Student: The target is a bacterial carbamoyl-phosphate synthase (glutamine-hydrolyzing), possibly just one domain of it: MLGICLGHQVVARAFGARTFKLKFGHRGANHPVKDLHTGRVFITSQNHGYAVDPDGLHGGIQVSQVHLNDGTVEGLWHQELPVLTIQYHSEASPGPLDNVYIFDRFLEMVKAHREAR

The starting nanobody, numbered sequentially along its chain, is: QVQLQESGGGSVQAGGSLKLSCAASGRGFIINMIGWFRQAPGQDREFVATIWRGGTALYADSVKGRFTISRDNAKNTGYLQMNSLKPEDTAVYYCAAEILESPDSEEYPLYWGQGTQVTVSS

A model of the two together, with the target as the first chain:
């Protein structure tokens, strides 16, 4: 499962997290996000007023990405299941290479899950 | 009015340890998240670590395994234990916190401390 924007927040809630309201939201084209596993940084486009509070996350889901300006959650991944989420729009991200990275990572998770069966 | 005060900065040799503290002054507020960011001369401010009210901790890849973030909710204080320090960790370290100042507010504005210098000599 690949959750994007609203889908990211729905998945977070399904795994026990809550959302909270940002004072000004994340709106615009210059939102730096970091992948905590690889250290890779993306400049993203975002348009949302709520962010995920990671307290209460359970069931093998983990935070995978954070916003570099405020430390808020920007992505989740599952240790065993092929579940990956991003808060930002993949189709609104700068450049096609950023979109390819997220989809390639998801496909790797799907392969790993099928092989572990 | 909420103010954040960092302490615990200083100079240390490579491989050494420091513990930073971030105390929020005032009352009648809830701290949703406490975070540490750092800025070296000529560089952008970078994320180091955050800890959320329920204890969930997140780390930048460059500090994971060496730094431990914690908080004491009763004292409204966050801590950053920094071990195995490297010259690359030299920076001004800023505390940040998302704080609900009024029970009538639904929003958590972000507040910043004034920074504390950490210098790691080779």
């Amino acid at each position: 499962m690949l959750g994007i924007c609203l889908g990211h927040q729905v998945v977070a809630r399904a795994f026990g997290a809550r959302t909270f309201k940002l004072k000004f939201g994340h709106r615009g084209a210059n939102h730096p996000v970091k992948d905590l596993h690889t250290g890779r940084v993306f400049i993203t486009s975002q348009n949302h007023g709520y962010a995920v509070d990671p307290d209460g996350l359970h069931g093998g889901i983990q935070v995978s990405q954070v916003h570099l300006n405020d430390g808020t959650v920007e992505g989740l991944w599952h240790q065993e299941l092929p579940v990956l989420t991003i808060q930002y729009h993949s189709e609104a991200s700068p450049g096609p290479l950023d979109n390819v990275y997220i989809f390639d990572r998801f496909l790797e998770m799907v392969k790993a899950h099928r092989e572990a069966r | 009015q909420v103010q954040l005060q960092e302490s615990g900065g200083g100079s240390v040799q490579a491989g050494g340890s420091l513990k930073l503290s971030c105390a929020a002054s005032g009352r009648g507020f809830i701290i949703n998240m406490i975070g540490w960011f750092r800025q070296a001369p000529g560089q952008d401010r970078e994320f180091v670590a955050t800890i959320w009210r329920g204890g969930t901790a997140l780390y930048a890849d460059s500090v994971k395994g060496r730094f431990t973030i914690s908080r004491d909710n009763a004292k409204n204080t966050g801590y950053l234990q920094m071990n195995s320090l490297k010259p690359e960790d030299t920076a001004v370290y800023y505390c940040a916190a998302e704080i609900l100042e009024s029970p009538d507010s639904e929003e958590y504005p972000l507040y910043w401390g004034q920074g504390t210098q950490v210098t790691v000599s080779s």

Tutor: All structures and effects on binding here are a model's predictions, presumably reasonable guesses but not measurements.

Student: The first mutant is R53→D in the binder's CDR2, where the arginine's backbone hydrogen-bonds to target D55. Does predicted binding rise?

Tutor: No, it falls sharply, and the model finds no convincing way to dock the mutant. An aspartate brings negative charge close to target D55, so repulsion is a plausible cause.

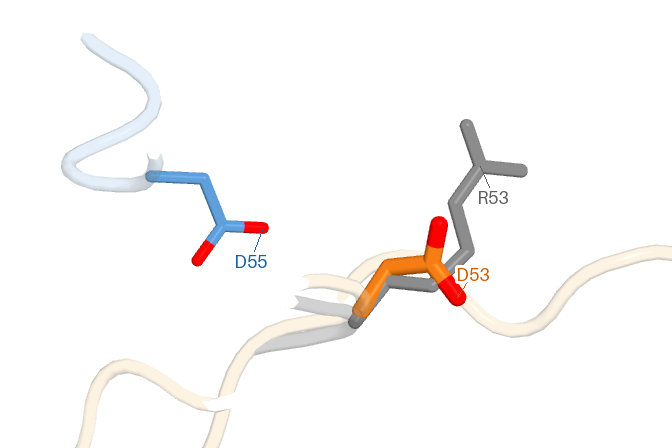
R53→D beside target D55, with the old side chain in gray, the new one in orange and target residues in blue. The close-ups each come from a single predicted structure, whose polar contacts are dashed; the discussion ignores those that don't recur across predictions.

Student: Binder L58, also in CDR2, rests against target V63. What is L58→Y likely to do to binding?

Tutor: Likely diminish it greatly. No reliable pose emerges, but I suspect that a rigid ring with a polar tip fits this hydrophobic spot poorly.

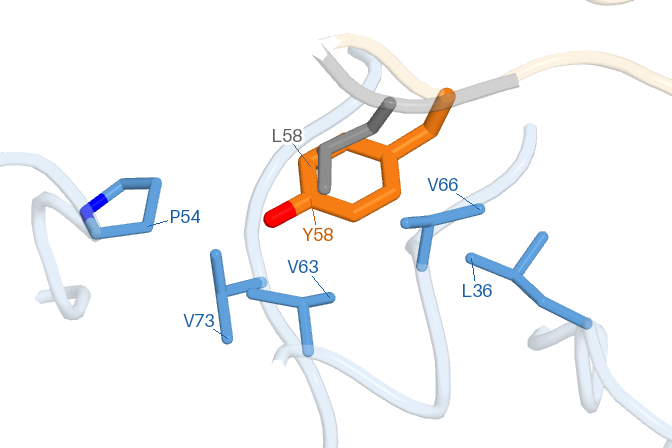
L58→Y with target L36, P54, V63, V66 and V73.

Student: In CDR2, W52 lies against target F20, D53 and P54, while Y59 only grazes target L36. Does W52→F with Y59→L leave binding intact?

Tutor: No, it is predicted to impair binding severely. With two replacements and no trustworthy complex to inspect, I can't say which is responsible.

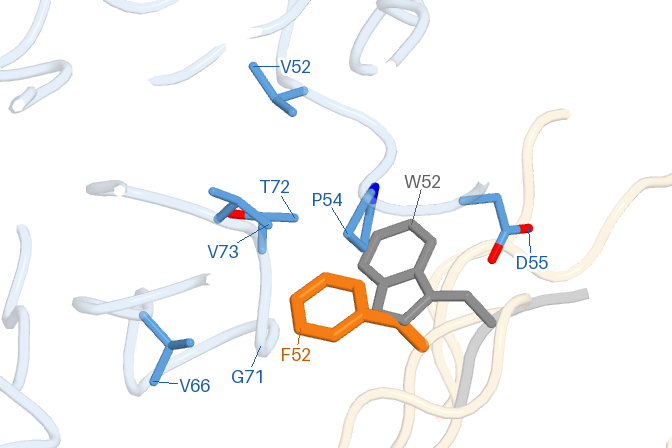
W52→F with target V52, P54, D55, V66, G71, T72 and V73.

Student: In CDR3, E98 touches target F20 and sits near the like charge of target D70. Say what E98→Y does to the interaction.

Tutor: It tightens the modelled interaction greatly, and this mutant becomes the current lead. The tyrosine nestles against target F20, L22, D70 and T72 and hydrogen-bonds to D70. The gain probably comes from removing the repulsion while supplying a broad ring and a donor for that same carboxylate.

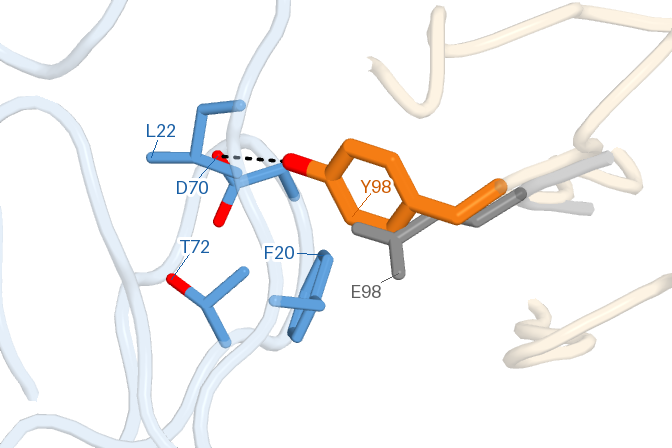
E98→Y with target F20, L22, D70 and T72.

Student: Now working from that lead, binder G54 in CDR2 makes a backbone hydrogen bond to target D55. What would you expect G54→P to do to binding strength?

Tutor: Probably weaken it drastically, as the model cannot settle on a pose. Proline has no amide hydrogen to donate and restricts the backbone, and either could spoil the turn that meets D55.

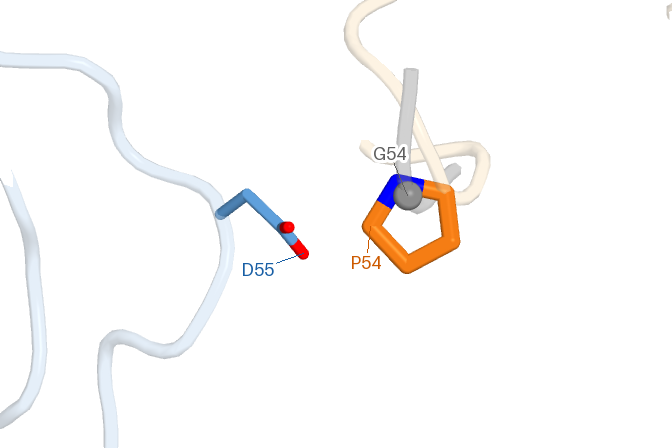
G54→P beside target D55.

Student: Next is M33→I with E107→Q. M33 in CDR1 brushes target D70 and G71; E107 in CDR3 lies along target K21 and K23, forming a salt bridge with K21. Is this a downgrade from the current lead?

Tutor: Yes, a predicted downgrade. I33 makes only glancing contact, and Q107 stays against both lysines without the salt bridge. Binder W52 shifts from target F20 to V73, and binder L110 leaves target D70. Losing the negative charge may matter, but the replacements can't be separated.

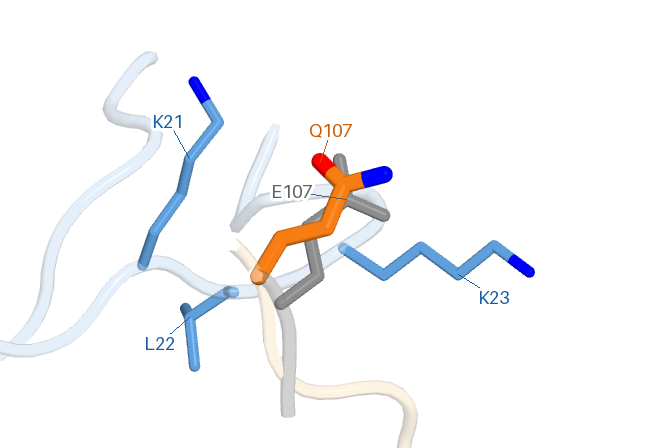
E107→Q with target K21, L22 and K23.

Student: Back to binder L58 and its contact with target V63. Determine whether predicted binding rises after L58→W.

Tutor: No, it falls steeply, with no dependable pose. Both tyrosine and tryptophan fare badly here, which suggests too little room for a large aromatic.

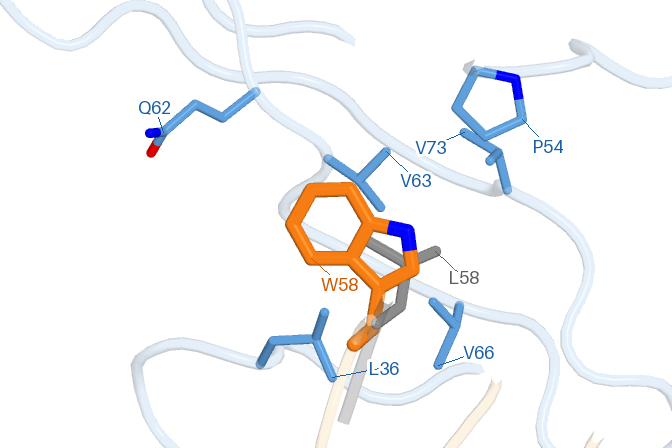
L58→W with target L36, P54, Q62, V63, V66 and V73.

Student: N32 in CDR1 just reaches target F20 and D53, and E106 in CDR3 skims target K21. What is N32→Y with E106→V likely to do?

Tutor: Likely diminish binding. Yet Y32 packs against F20 and D53 and hydrogen-bonds to D53, while V106 still skims K21. The contacts don't explain the decline, and a better-looking interface need not mean a better prediction.

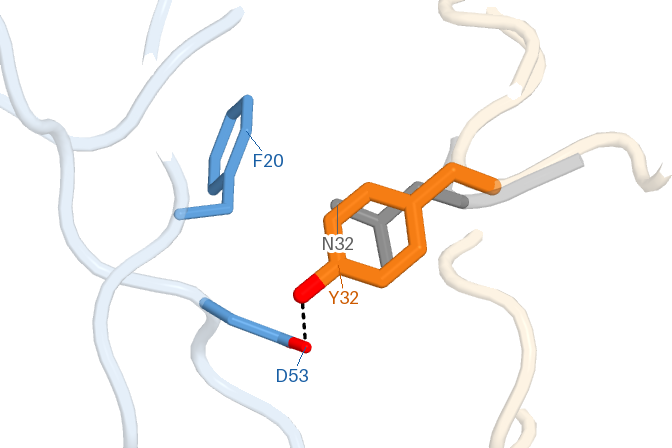
N32→Y with target F20 and D53.

Student: Binder Y98 contacts target F20, L22, D70 and T72, with a hydrogen bond to D70. Does Y98→V leave binding intact?

Tutor: No, it impairs predicted binding. Valine keeps only the F20 contact. It is uncharged too, so tyrosine's advantage seems to go beyond charge removal to its reach and its hydroxyl.

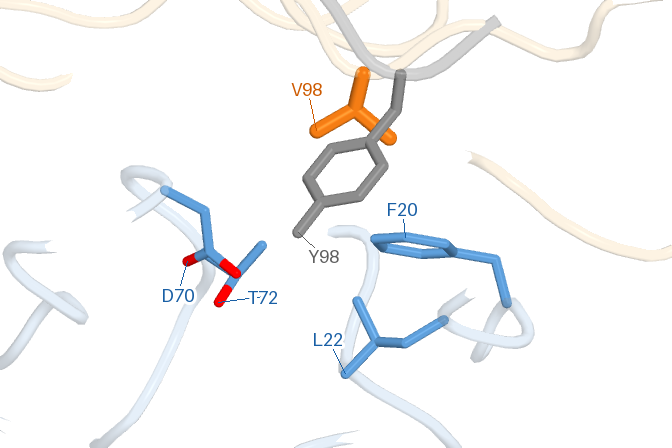
Y98→V with target F20, L22, D70 and T72.

Student: Binder W52 sits against target F20, D53 and P54, and binder Y59 at the edge of target L36. Say what W52→M with Y59→F does to the interaction.

Tutor: Nothing notable; the modelled interaction holds, and the current lead stays. M52 contacts target D53, P54 and D55, and F59 still grazes L36. Binder T56 settles against D55, while binder R53 loses its hydrogen bond, E107 its salt bridge and L110 its contact with target D70. Tryptophan is apparently dispensable in this pairing, perhaps because flexible methionine adapts to the surface.

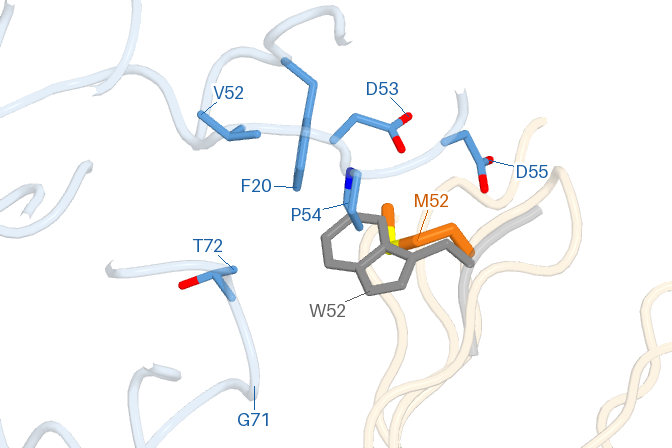
W52→M with target F20, V52, D53, P54, D55, G71 and T72.

Student: T56 in CDR2 rests on target P54 and hydrogen-bonds to target D55 through both backbone and side chain. Binder E107 touches target K23 and pairs with K21. What do you expect from T56→L with E107→N?

Tutor: Probably weaker binding. L56 keeps P54 but loses the bonds to D55, N107 touches only K23, and binder T50 parts from target G71. Both sites give up polar interactions, so either could contribute.

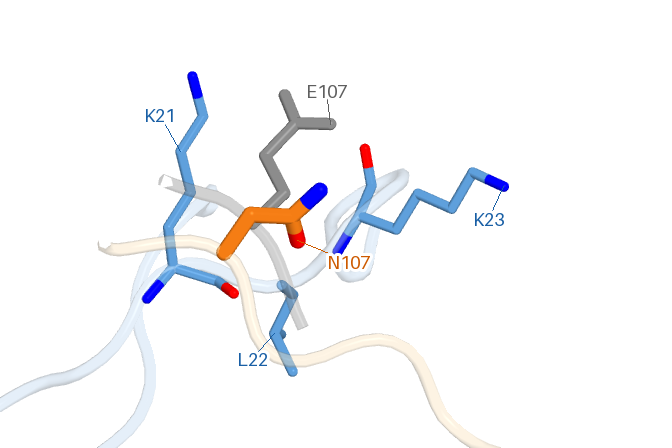
E107→N with target K21, L22 and K23.

Student: Binder G54 bonds to target D55 through its backbone, and binder Y98 spans target F20, L22, D70 and T72. Should G54→N with Y98→G be considered a downgrade?

Tutor: Yes, a large predicted downgrade, with no credible docking. Glycine removes everything the tyrosine side chain offers, and asparagine might disturb the CDR2 turn, but their shares are unknown.

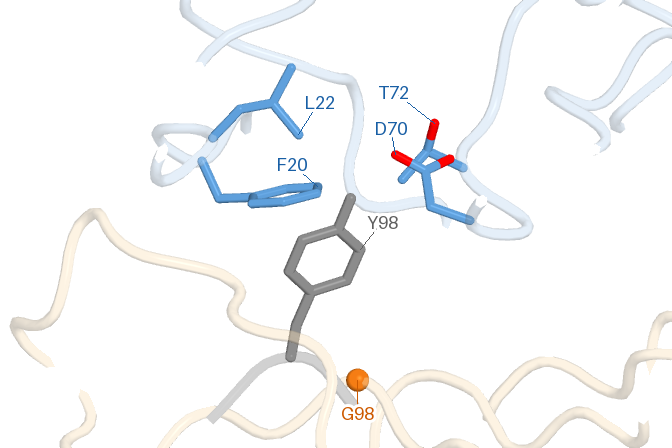
Y98→G with target F20, L22, D70 and T72.

Student: Take T56→W with E106→M. The binder's threonine touches target P54 and bonds to D55, and its glutamate lightly meets target K21. Does computed binding rise?

Tutor: No, it falls a long way. W56 contacts P54 and reaches target V63 but makes no bonds to D55, and M106 remains marginal. Binder F47 loses target G71, and binder E107 loses target K23. Bulk at 56 may be displacing the binder, though this pair doesn't isolate it.

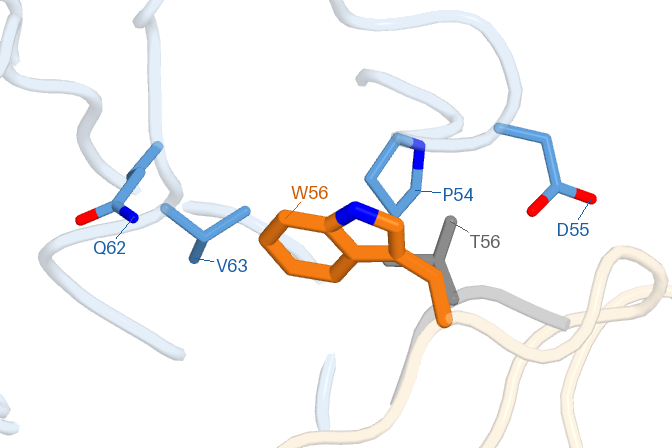
T56→W with target P54, D55, Q62 and V63.

Student: In the current lead, Y108 in CDR3 leans on target F20 and shares a backbone-to-backbone hydrogen bond with target K21. What is Y108→P likely to do?

Tutor: Likely diminish binding. Proline keeps F20 but loses the hydrogen bond. Binder P109 leaves target K23 and binder T50 leaves target G71, although binder F47 gains target L36. Proline probably can't support the backbone pairing along this edge.

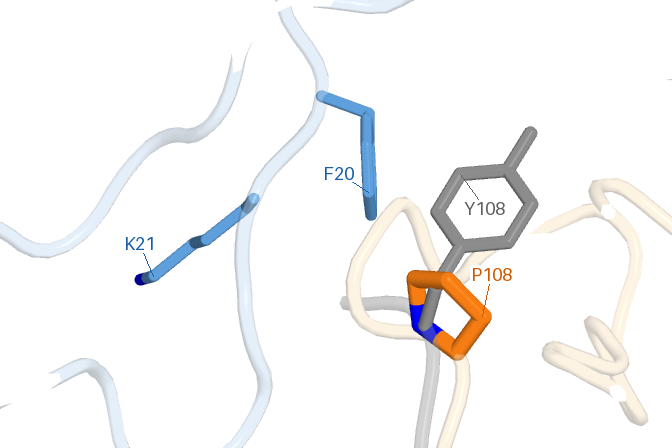
Y108→P with target F20 and K21.

Student: Does T56→I alone leave binding intact, given the threonine's contact with target P54 and its bonds to D55?

Tutor: No, it is expected to impair binding. I56 retains only P54. Binder T50 loses target G71 and binder R53 nears the like charge of target R18, though binder E106 gains a backbone bond to target K21. Isoleucine is branched like threonine but has no hydroxyl, which points to the bonding with D55. Leucine and tryptophan lose those bonds too.

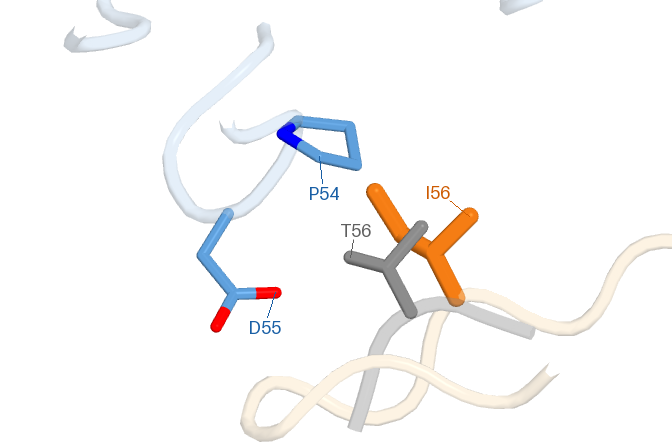
T56→I with target P54 and D55.

Student: Binder N32 lightly touches target F20 and D53, as binder E106 does target K21. Say what N32→V with E106→Q does to the interaction.

Tutor: It loosens the predicted interaction. V32 grazes only D53, while Q106 makes a backbone bond to K21. In the framework, F37 gains target G71 and D61 gains target G39. However, binder T50 leaves G71, T56 loses its backbone bond to target D55, and E107 loses its salt bridge. These indirect losses may outweigh the gains, but I can't assign them to either replacement.

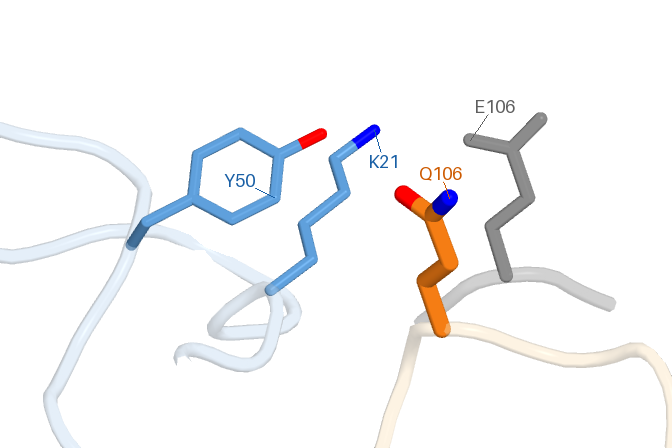
E106→Q with target K21 and Y50.

Student: Binder M33 brushes target D70 and G71, and binder E107 lies along target K21 and K23, salt-bridged to K21. What would you expect from M33→Q with E107→D?

Tutor: Probably stronger binding, and this mutant becomes the current lead. Q33 hydrogen-bonds to the backbone of G71, and D107 stays against both lysines, though without the salt bridge. Binder W52 trades target F20 for V73, binder D61 loses its salt bridge with target K34, and binder L110 leaves target D70. The new hydrogen bond and the retained negative charge may both help, but neither replacement is tested alone.

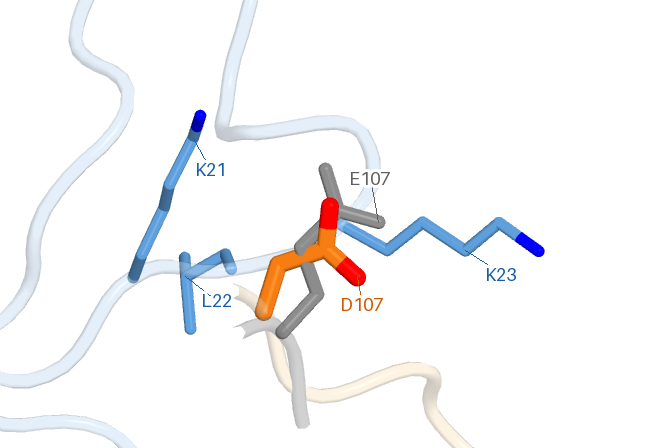
E107→D with target K21, L22 and K23.

Student: Which design is best overall?

Tutor: That one, carrying E98→Y, M33→Q and E107→D. It is predicted to bind far better than the start, with moderate confidence in its interface. Its sequence is: QVQLQESGGGSVQAGGSLKLSCAASGRGFIINQIGWFRQAPGQDREFVATIWRGGTALYADSVKGRFTISRDNAKNTGYLQMNSLKPEDTAVYYCAAYILESPDSEDYPLYWGQGTQVTVSS

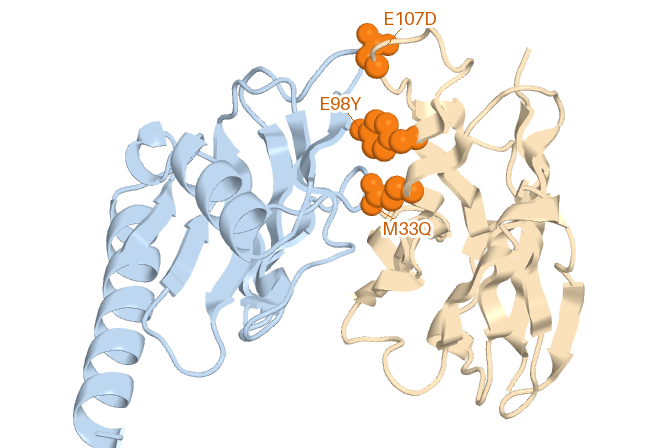
The whole final complex, with the target in pale blue, the binder in pale orange and the side chains that differ from the start as orange spheres.

Student: What does this target want from a binder?

Tutor: The predictions most clearly favor tyrosine at binder 98, covering target F20, L22 and T72 and hydrogen-bonding to D70. In CDR2, they favor glycine at 54 and threonine at 56 to engage target D55, and leucine at 58 against target V63. Position 52 accepts tryptophan, or methionine when paired with F59.

Along target K21 and K23, they favor a backbone at binder 108 that can hydrogen-bond and, more tentatively, an acidic residue at 107, combined with glutamine at 33 to reach target G71. Framework F37 and F47 add hydrophobic contact around target V66 to G71, though neither is varied here.

They disfavor acidic side chains at binder 53 and 98, near the target's aspartates, proline at 54 or 108, large aromatics at 58, and hydrophobic substitutes at 56 that give up the bonds to target D55.